An arginine on an exposed β-strand is the most distinctive residue of the site considered here, on an OsmC family peroxiredoxin from Actinomycetota. Its side chain offers both a charged tip and a long aliphatic stem, and it lies beside a small hydrophobic patch bordered by acidic and hydroxyl-bearing residues.

The target has the sequence: MSSVSAPRAKVFEYEVEIDRHGTAAIPGGSSVSVPADWTPDHLLLAALVRCSIASLAYHAKRAGHEVRAIGAARGTITRRASDGRYAFTGIGLRIEAVLTPPATDDLSQLLEKAERDCFVGASLAIAPRYDWDVS

The starting design, a minibinder of 81 residues, is: SNLAGLSPEERIAYQNRSLDEKVEQYLKAKRQGAPPEIVAEMLDLINRAQNALTDFEAGKGTFEDFLPIAEAFDRAAPRSQ

Predicted structure:
């Protein structure tokens, strides 16, 4: 009973443009003005937190829970031992969430799915460390 | 009954923002070591407010369901009243 056929993969396509002022825009859509003290590394960390919360909200909703959450992330960039290049060598995030109704036996499974299905986290060269605090 | 100046969608948006604010206050109180009974009461009120919002979205509740919850939350929340 091995696989009869290869599954077809869903494809998600995204596009962003940066103008001469550093404003990020979705072609045909909205834009975000980025303050000068935000580095690309800050944006990556913010994207990771946002993606992780969205992933939790998606899976929790399908299991019958509304999610309200906040989060924070920290990252360290230094020379990687493997190739001597500067990159993130550690990333951690803490997510504090309230689920309504409260999770019972399904919380561990929801968190596993949330981490697995965060596209940003899955695309990183290192695995982020998650500290979940869920009520 | 609905308030005369707000559409149902505007009332839902208002209550969603109110719930987000309550959750942030709850998380802050928990992080700062508020007494466990206060933390538990704030969480219970958040759950009741979310249930009221879910009912309102389904056409089963009224705006009057939110006010006593909001007042109780303001009384329970540490030093934010």
């Amino acid at each position: 009973m091995s696989s009869v056929s290869a599954p077809r993969a869903k494809v998600f396509e995204y596009e962003v443009e940066i103008d001469r002022h550093g404003t990020a825009a979705i072609p045909g859509g909205s834009s975000v003005s980025v303050p000068a003290d935000w580095t690309p590394d800050h944006l990556l960390l913010a994207a990771l937190v946002r993606c992780s919360i969205a992933s939790l909200a998606y899976h929790a909703k399908r299991a019958g829970h509304e999610v309200r959450a906040i989060g924070a992330a920290r990252g360290t960039i230094t020379r990687r031992a493997s190739d001597g290049r500067y990159a993130f060598t550690g990333i951690g995030l803490r997510i504090e969430a309230v689920l309504t109704p409260p999770a019972t036996d399904d919380l561990s499974q929801l968190l596993e799915k949330a981490e697995r299905d965060c596209f940003v986290g899955a695309s990183l060269a290192i695995a982020p460390r998650y500290d979940w605090d869920v009520s | 009954s609905n308030l005369a100046g707000l559409s149902p969608e505007e009332r839902i948006a208002y209550q969603n923002r109110s719930l987000d604010e309550k959750v942030e206050q709850y998380l802050k109180a928990k992080r700062q070591g508020a007494p466990p009974e206060i933390v538990a009461e704030m969480l219970d009120l958040i759950n009741r407010a979310q249930n009221a919002l879910t009912d309102f979205e389904a056409g089963k509740g009224t705006f009057e369901d939110f006010l006593p919850i909001a007042e109780a939350f303001d009384r329970a929340a540490p030093r934010s009243q």

All structures and outcomes described below are predicted by computation, and none has been checked by experiment.

In the starting model, the arginine, R68, is surrounded by binder residues N16, L19, D20 and V23 from helix 1 and Q50 from helix 2. Binder V23, Y26 and L43 cover target V98, while L27 lies against target I70 and E96. At the margins, binder K30 and R31 form salt bridges with target D133 and E96, respectively, and binder N47 hydrogen-bonds to target T100. Each variant is made from the current lead, the best design up to that point, and is compared with it.

## L27R

The first variant assessed is L27R, and its predicted binding is far weaker than that of the starting design. The original leucine, on helix 1, rests against target I70 and E96, whereas the arginine variant cannot be placed on the target with confidence. Although E96 might seem a natural partner for arginine, a long, charged side chain is probably hard to accommodate beside the nonpolar I70.

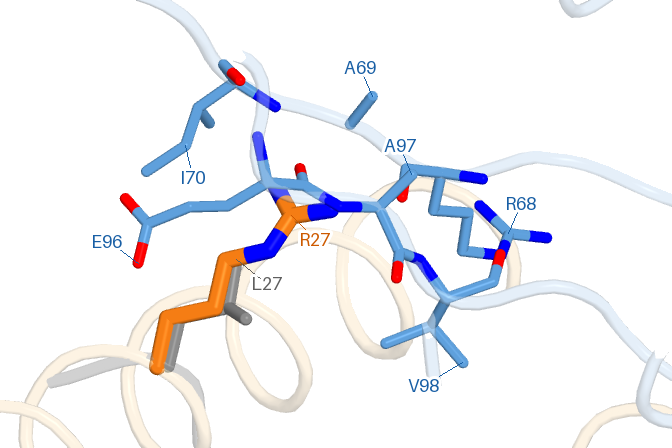
L27R laid onto the earlier pose near target I70, E96 and V98, with the old side chain in gray, the new one in orange and target residues in blue. Here and below, any dashes link polar atoms that lie close in one sampled model; the text follows the consensus of the predictions, so the two can differ.

## L27K

In the L27K variant, predicted recognition of the target is much poorer. Lysine is slimmer than arginine, yet it too yields no reliable binding geometry. This suggests that the difficulty beside target I70 lies in the charge or length the two share. The leucine stays.

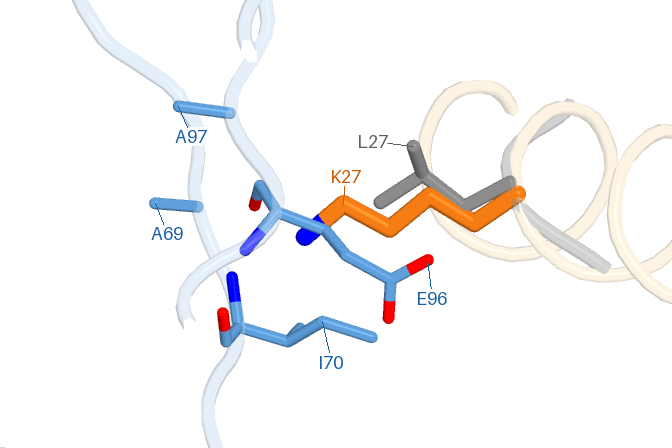
L27K superimposed on the earlier pose, beside target I70 and E96.

## L19K

When introduced into this binder, L19K severely impairs modelled binding. L19, on helix 1, lies along target R68, and with lysine in its place the model settles on no convincing complex. A plausible reason is that a nonpolar support for the arginine has become a like charge that repels it.

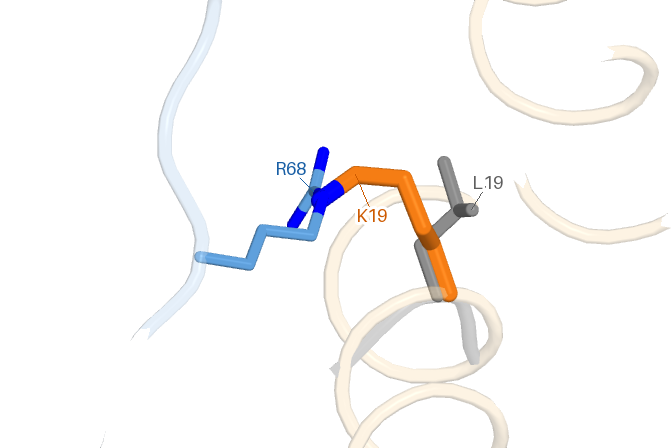
L19K laid onto the earlier pose, next to target R68.

## Y26F

For the Y26F variant, computed binding is stronger than that of the starting design. The helix 1 tyrosine contacts target V98 and S135 and hydrogen-bonds to the serine; phenylalanine keeps both contacts without the bond. The hydroxyl may cost more to withdraw from water than its hydrogen bond repays. This variant becomes the current lead.

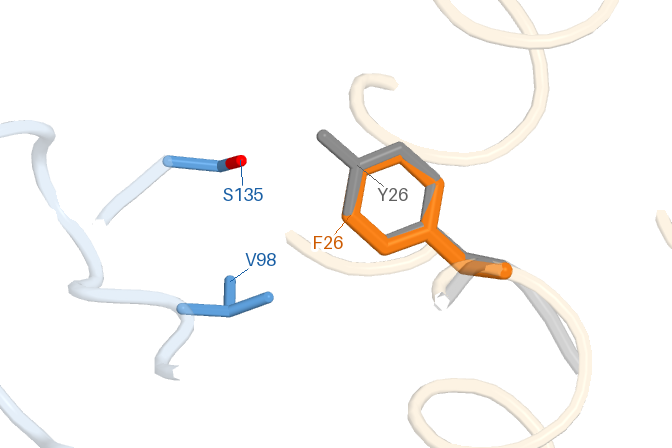
Y26F with target V98 and S135.

## L43W

With L43W, the target is predicted to be recognized less well. The leucine on helix 2 sits against target V98 and S135, but tryptophan meets the target loop residue P102 instead. The indole appears too large for the original space, and its new contact does not seem to compensate. L43 is retained.

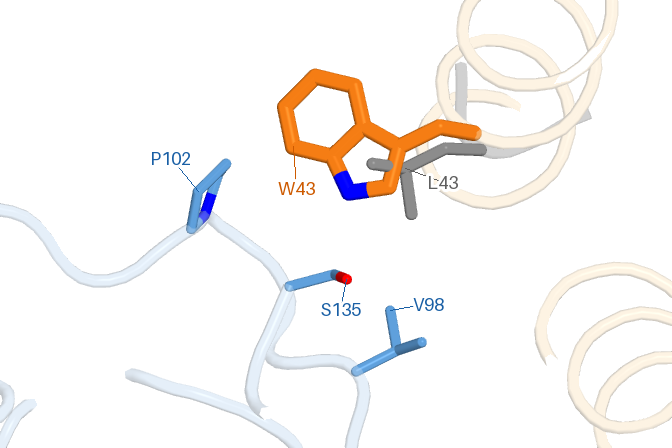
L43W among target V98, P102 and S135.

## D20G

Introducing D20G weakens predicted binding. The helix 1 aspartate forms a salt bridge with target R68, which glycine scarcely reaches. Other contacts also disappear: the backbone hydrogen bond between binder N16 and R68, the packing of binder L43 against target V98, and the hydrogen bond from binder N47 to target T100. Glycine removes the charge and favors helices poorly, so it may loosen the interface more widely.

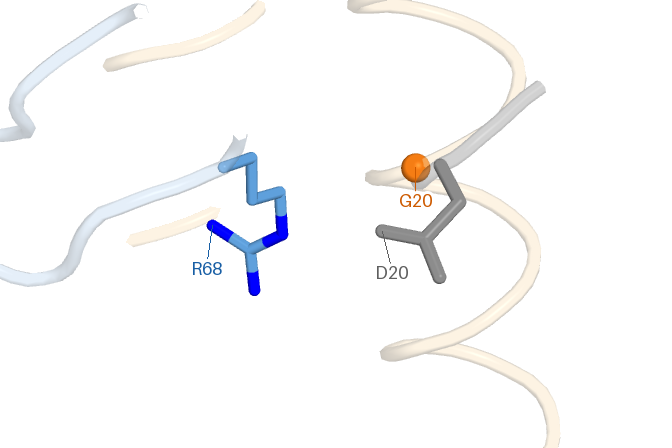
D20G opposite target R68.

## D20E

The D20E variant is also expected to bind more weakly than the current lead. Glutamate preserves the salt bridge and adds packing against target R68, while binder R31 gains packing against target E96. These contacts do not explain the decline, although a longer, more flexible side chain may be costlier to hold in place. Aspartate is kept.

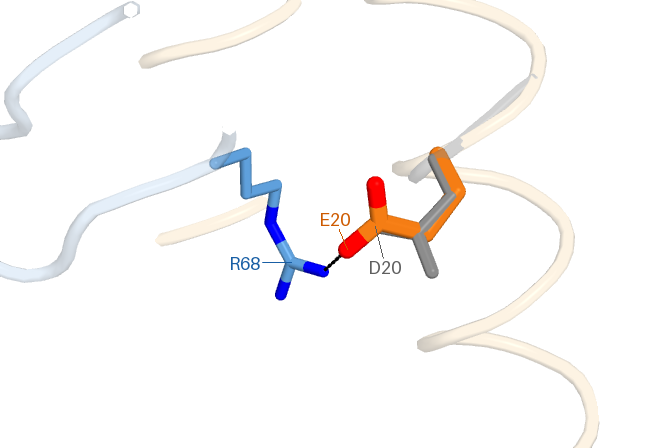
D20E beside target R68.

## N47D

In the N47D variant, modelled recognition is poorer. The helix 2 asparagine both touches target T100 and hydrogen-bonds to it, whereas aspartate only touches it. The two side chains are nearly the same shape, which points to the loss of a hydrogen-bond donor, or the arrival of an unpaired negative charge, as the likely cause.

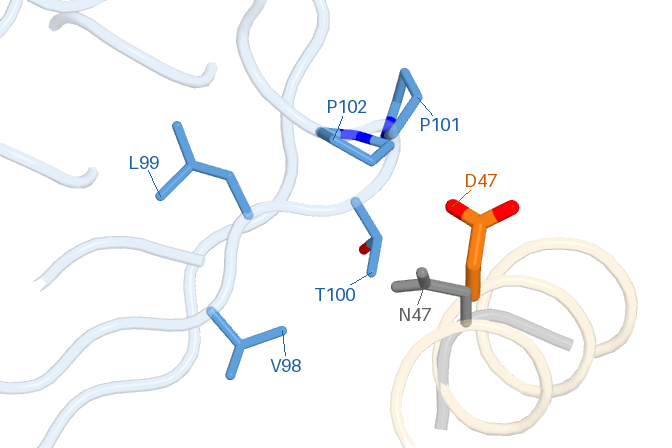
N47D against the target segment from V98 to P102, including T100.

## E9A+N47H

Together, E9A+N47H improve predicted binding. Binder position 9, on helix 1, has no persistent contact with the target before or after mutation. At position 47, histidine gives up the hydrogen bond to target T100 but lies against both T100 and P102. Its flat ring may suit the proline surface, though the effect cannot be separated from that of E9A. Both mutations pass into the current lead.

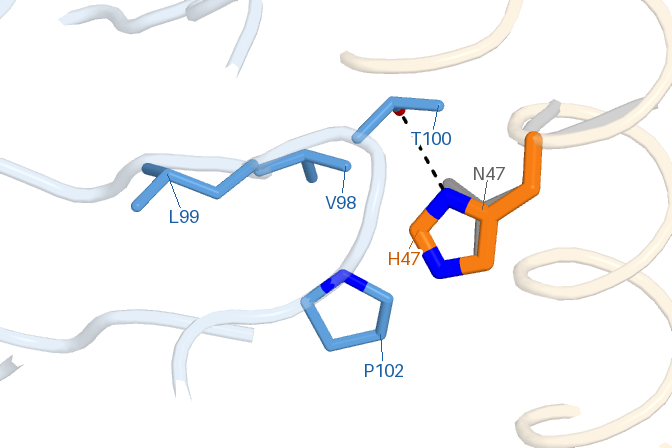
N47H with target L99, T100 and P102.

## L53E

For L53E, computed binding is far weaker than that of the current lead. This helix 2 leucine only grazes target R68, and glutamate finds no lasting partner, while binder Q50 loses its contact with target E66. Such small changes hardly account for so large a decline. The leucine may help hold the binder's helices together, or the new charge may be unfavorable near E66.

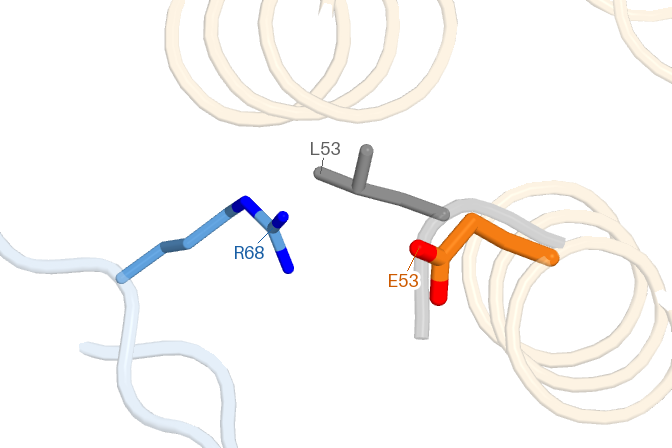
L53E in relation to target R68.

## L27A+D44R

In the L27A+D44R variant, predicted recognition is essentially intact. Alanine still touches target E96 but no longer reaches I70, which binder E24 now contacts. Position 44, on helix 2, makes no stable target contact with either side chain. Unless D44R masks a loss, position 27 seems to tolerate a small nonpolar residue much better than a long cationic one. With no gain, neither mutation is carried forward.

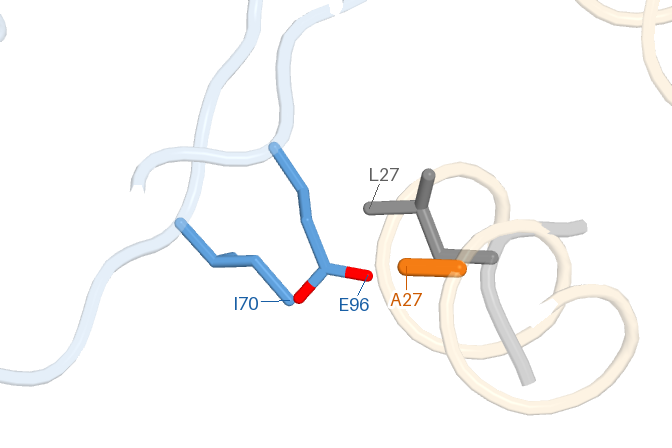
L27A beside target I70 and E96.

## Q15M

When introduced into the current lead, Q15M improves modelled binding. Neither glutamine nor methionine at this helix 1 position engages the target consistently, but binder E24 comes to rest against target I70. The benefit is presumably indirect, perhaps through the stability or packing of the helix, and the contacts leave its cause open. M15 is carried forward.

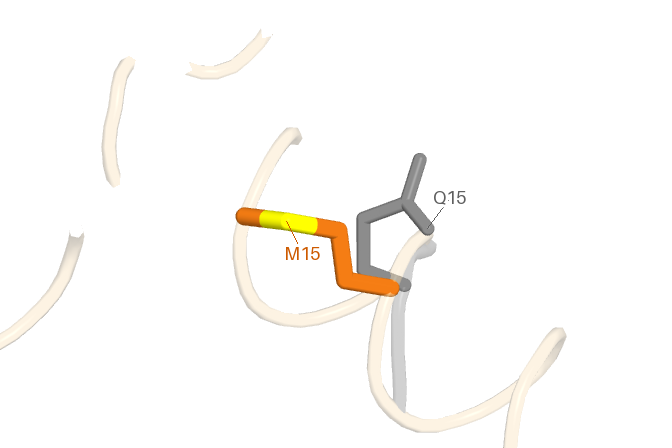
Q15M, with no target residue near enough to be drawn.

## L19A+K30R

The L19A+K30R variant has weaker predicted binding than the current lead. Alanine still touches target R68, and arginine reproduces the lysine's salt bridge to target D133 and hydrogen bond to S135. Binder R31, however, loses its packing against target E96. Thinner coverage of R68 or a bulkier residue beside R31 could be responsible, and the pair does not distinguish between them.

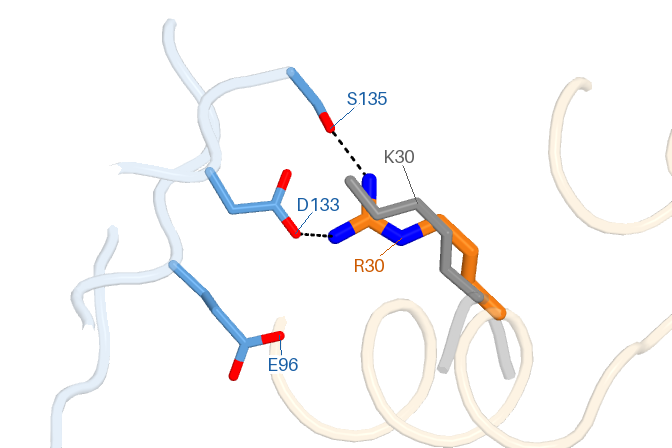
K30R with target E96, D133 and S135.

## H47Y

With H47Y, computed recognition of the target is much poorer. In the current lead, the histidine lies against target T100 and P102 and by now also hydrogen-bonds to the backbone of target L99. The tyrosine variant has no dependable docked arrangement. Its longer ring probably cannot fit the same space or reproduce that bond, so histidine remains.

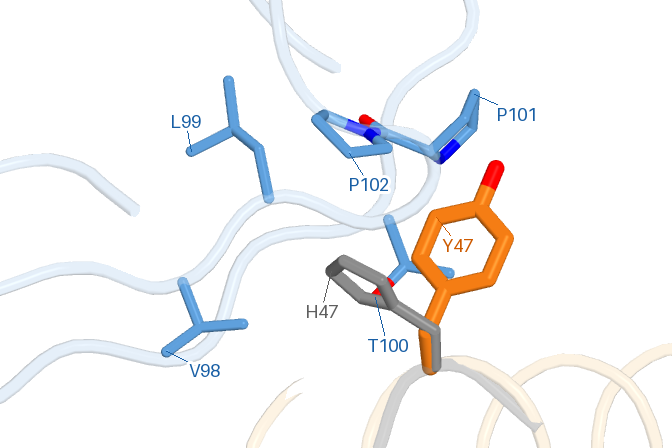
H47Y laid onto the earlier pose, near target L99, T100 and P102.

## V23I+L43I

Introduced together, V23I+L43I greatly impair predicted binding. Isoleucine at position 23 keeps the valine's contacts with target R68 and V98, while at position 43 it retains V98 but loses target S135. The visible change is modest for a penalty of this size. Packing around V98 may be too close to accept an added methyl group or a shifted branch, although neither mutation can be blamed alone.

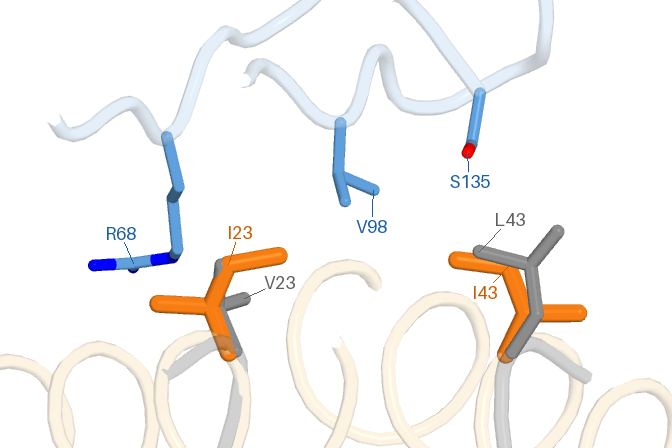
V23I+L43I around target R68, V98 and S135.

## I46F

For the I46F variant, modelled binding is weaker than that of the current lead. The helix 2 isoleucine only brushes target V98, whereas phenylalanine presses against both R68 and V98. Meanwhile, binder L43 loses contact with V98, and binder H47 exchanges its hydrogen bond to the target L99 backbone for one to T100. The ring apparently gains its contacts by displacing well-seated neighbors.

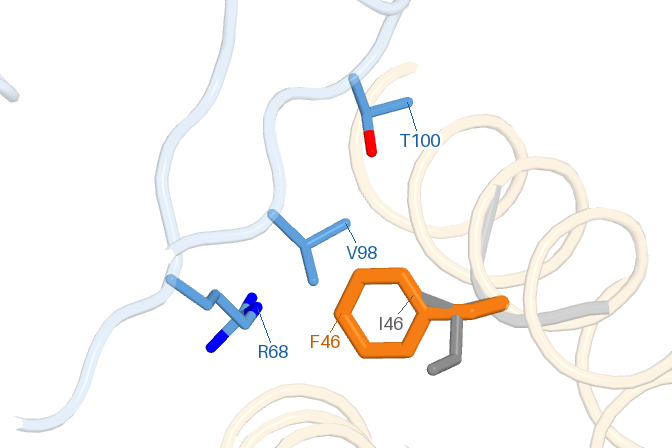
I46F with target R68, V98 and T100.

## F26M

In the F26M variant, predicted recognition is poorer. Phenylalanine covers target V98 and S135, but methionine makes only glancing contact with V98, and binder K30 loses its hydrogen bond to S135. Since tyrosine also makes both packing contacts, a broad, rigid ring seems to fill this space better than a flexible hydrophobic chain.

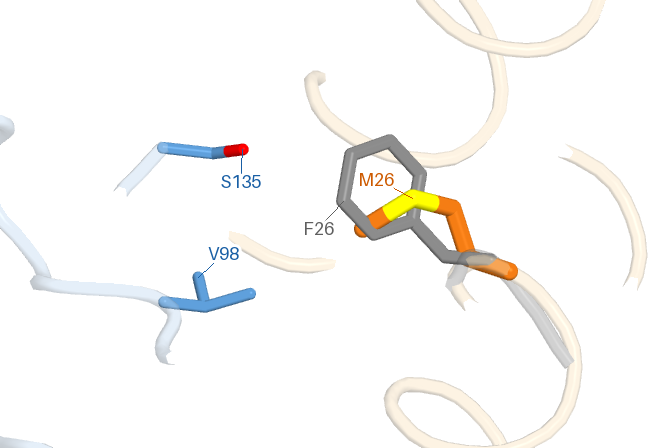
F26M next to target V98 and S135.

## V23I+Q50F

The combination V23I+Q50F sharply reduces computed binding. I23 again contacts target R68 and V98. Q50 lies against target E66 and T100 and hydrogen-bonds to R68, whereas phenylalanine meets T100 and P101. Binder D20 gains packing against R68, but binder N16 loses its hydrogen bonding to the arginine and binder L19 loses contact with it. Disruption of this network is a plausible cause, although V23I occurs in both strongly weakened double variants and may contribute.

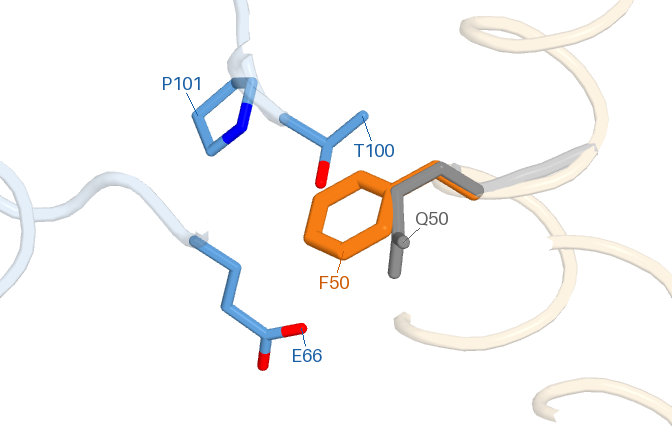
Q50F near target E66, T100 and P101, with the old binder laid onto the new pose.

## The resulting design and the preferences of the site

The best design overall is E9A+Q15M+Y26F+N47H, with the sequence: SNLAGLSPAERIAYMNRSLDEKVEQFLKAKRQGAPPEIVAEMLDLIHRAQNALTDFEAGKGTFEDFLPIAEAFDRAAPRSQ

It is predicted to bind far better than the starting design, and its interface is modelled with confidence.

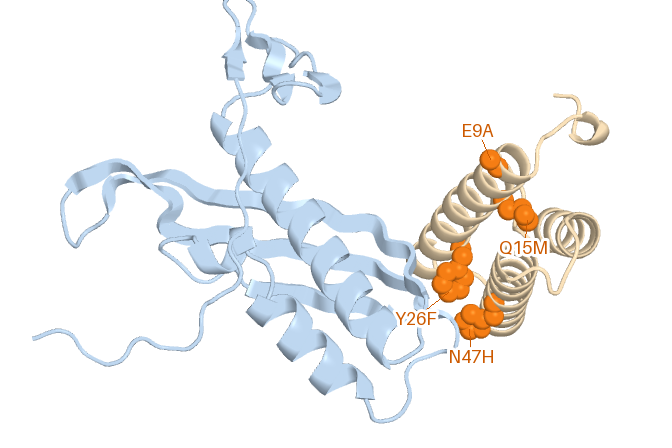
The whole final complex, with the target in pale blue, the binder in pale orange and side chains that differ from the start as orange spheres.

The predictions favor a binder that meets both chemical faces of target R68: a short acid at position 20, hydrogen-bonding amides at 16 and 50, and nonpolar support from L19 and V23. Over target V98 and S135, they favor closely fitted hydrophobic residues, with phenylalanine at 26 and leucine at 43. A compact polar ring, histidine, is accommodated at 47 beside target L99, T100 and P102, although its benefit is seen only together with E9A. At the acidic margin, binder K30 and R31 pair with target D133 and E96, while E24 and L27 cover target I70. Away from the interface, methionine is favored at 15.

The models disfavor positive charge at binder positions 19 and 27, negative charge at 47 and 53, glycine or glutamate at 20, and methionine at 26. They also disfavor large aromatic residues at 43, 46 and 47 and, at least alongside V23I, phenylalanine at 50 or isoleucine at 43. Added contact is no guarantee of better predicted binding at this site, where a side chain seems to serve best when it leaves the arrangement around target R68 and V98 undisturbed.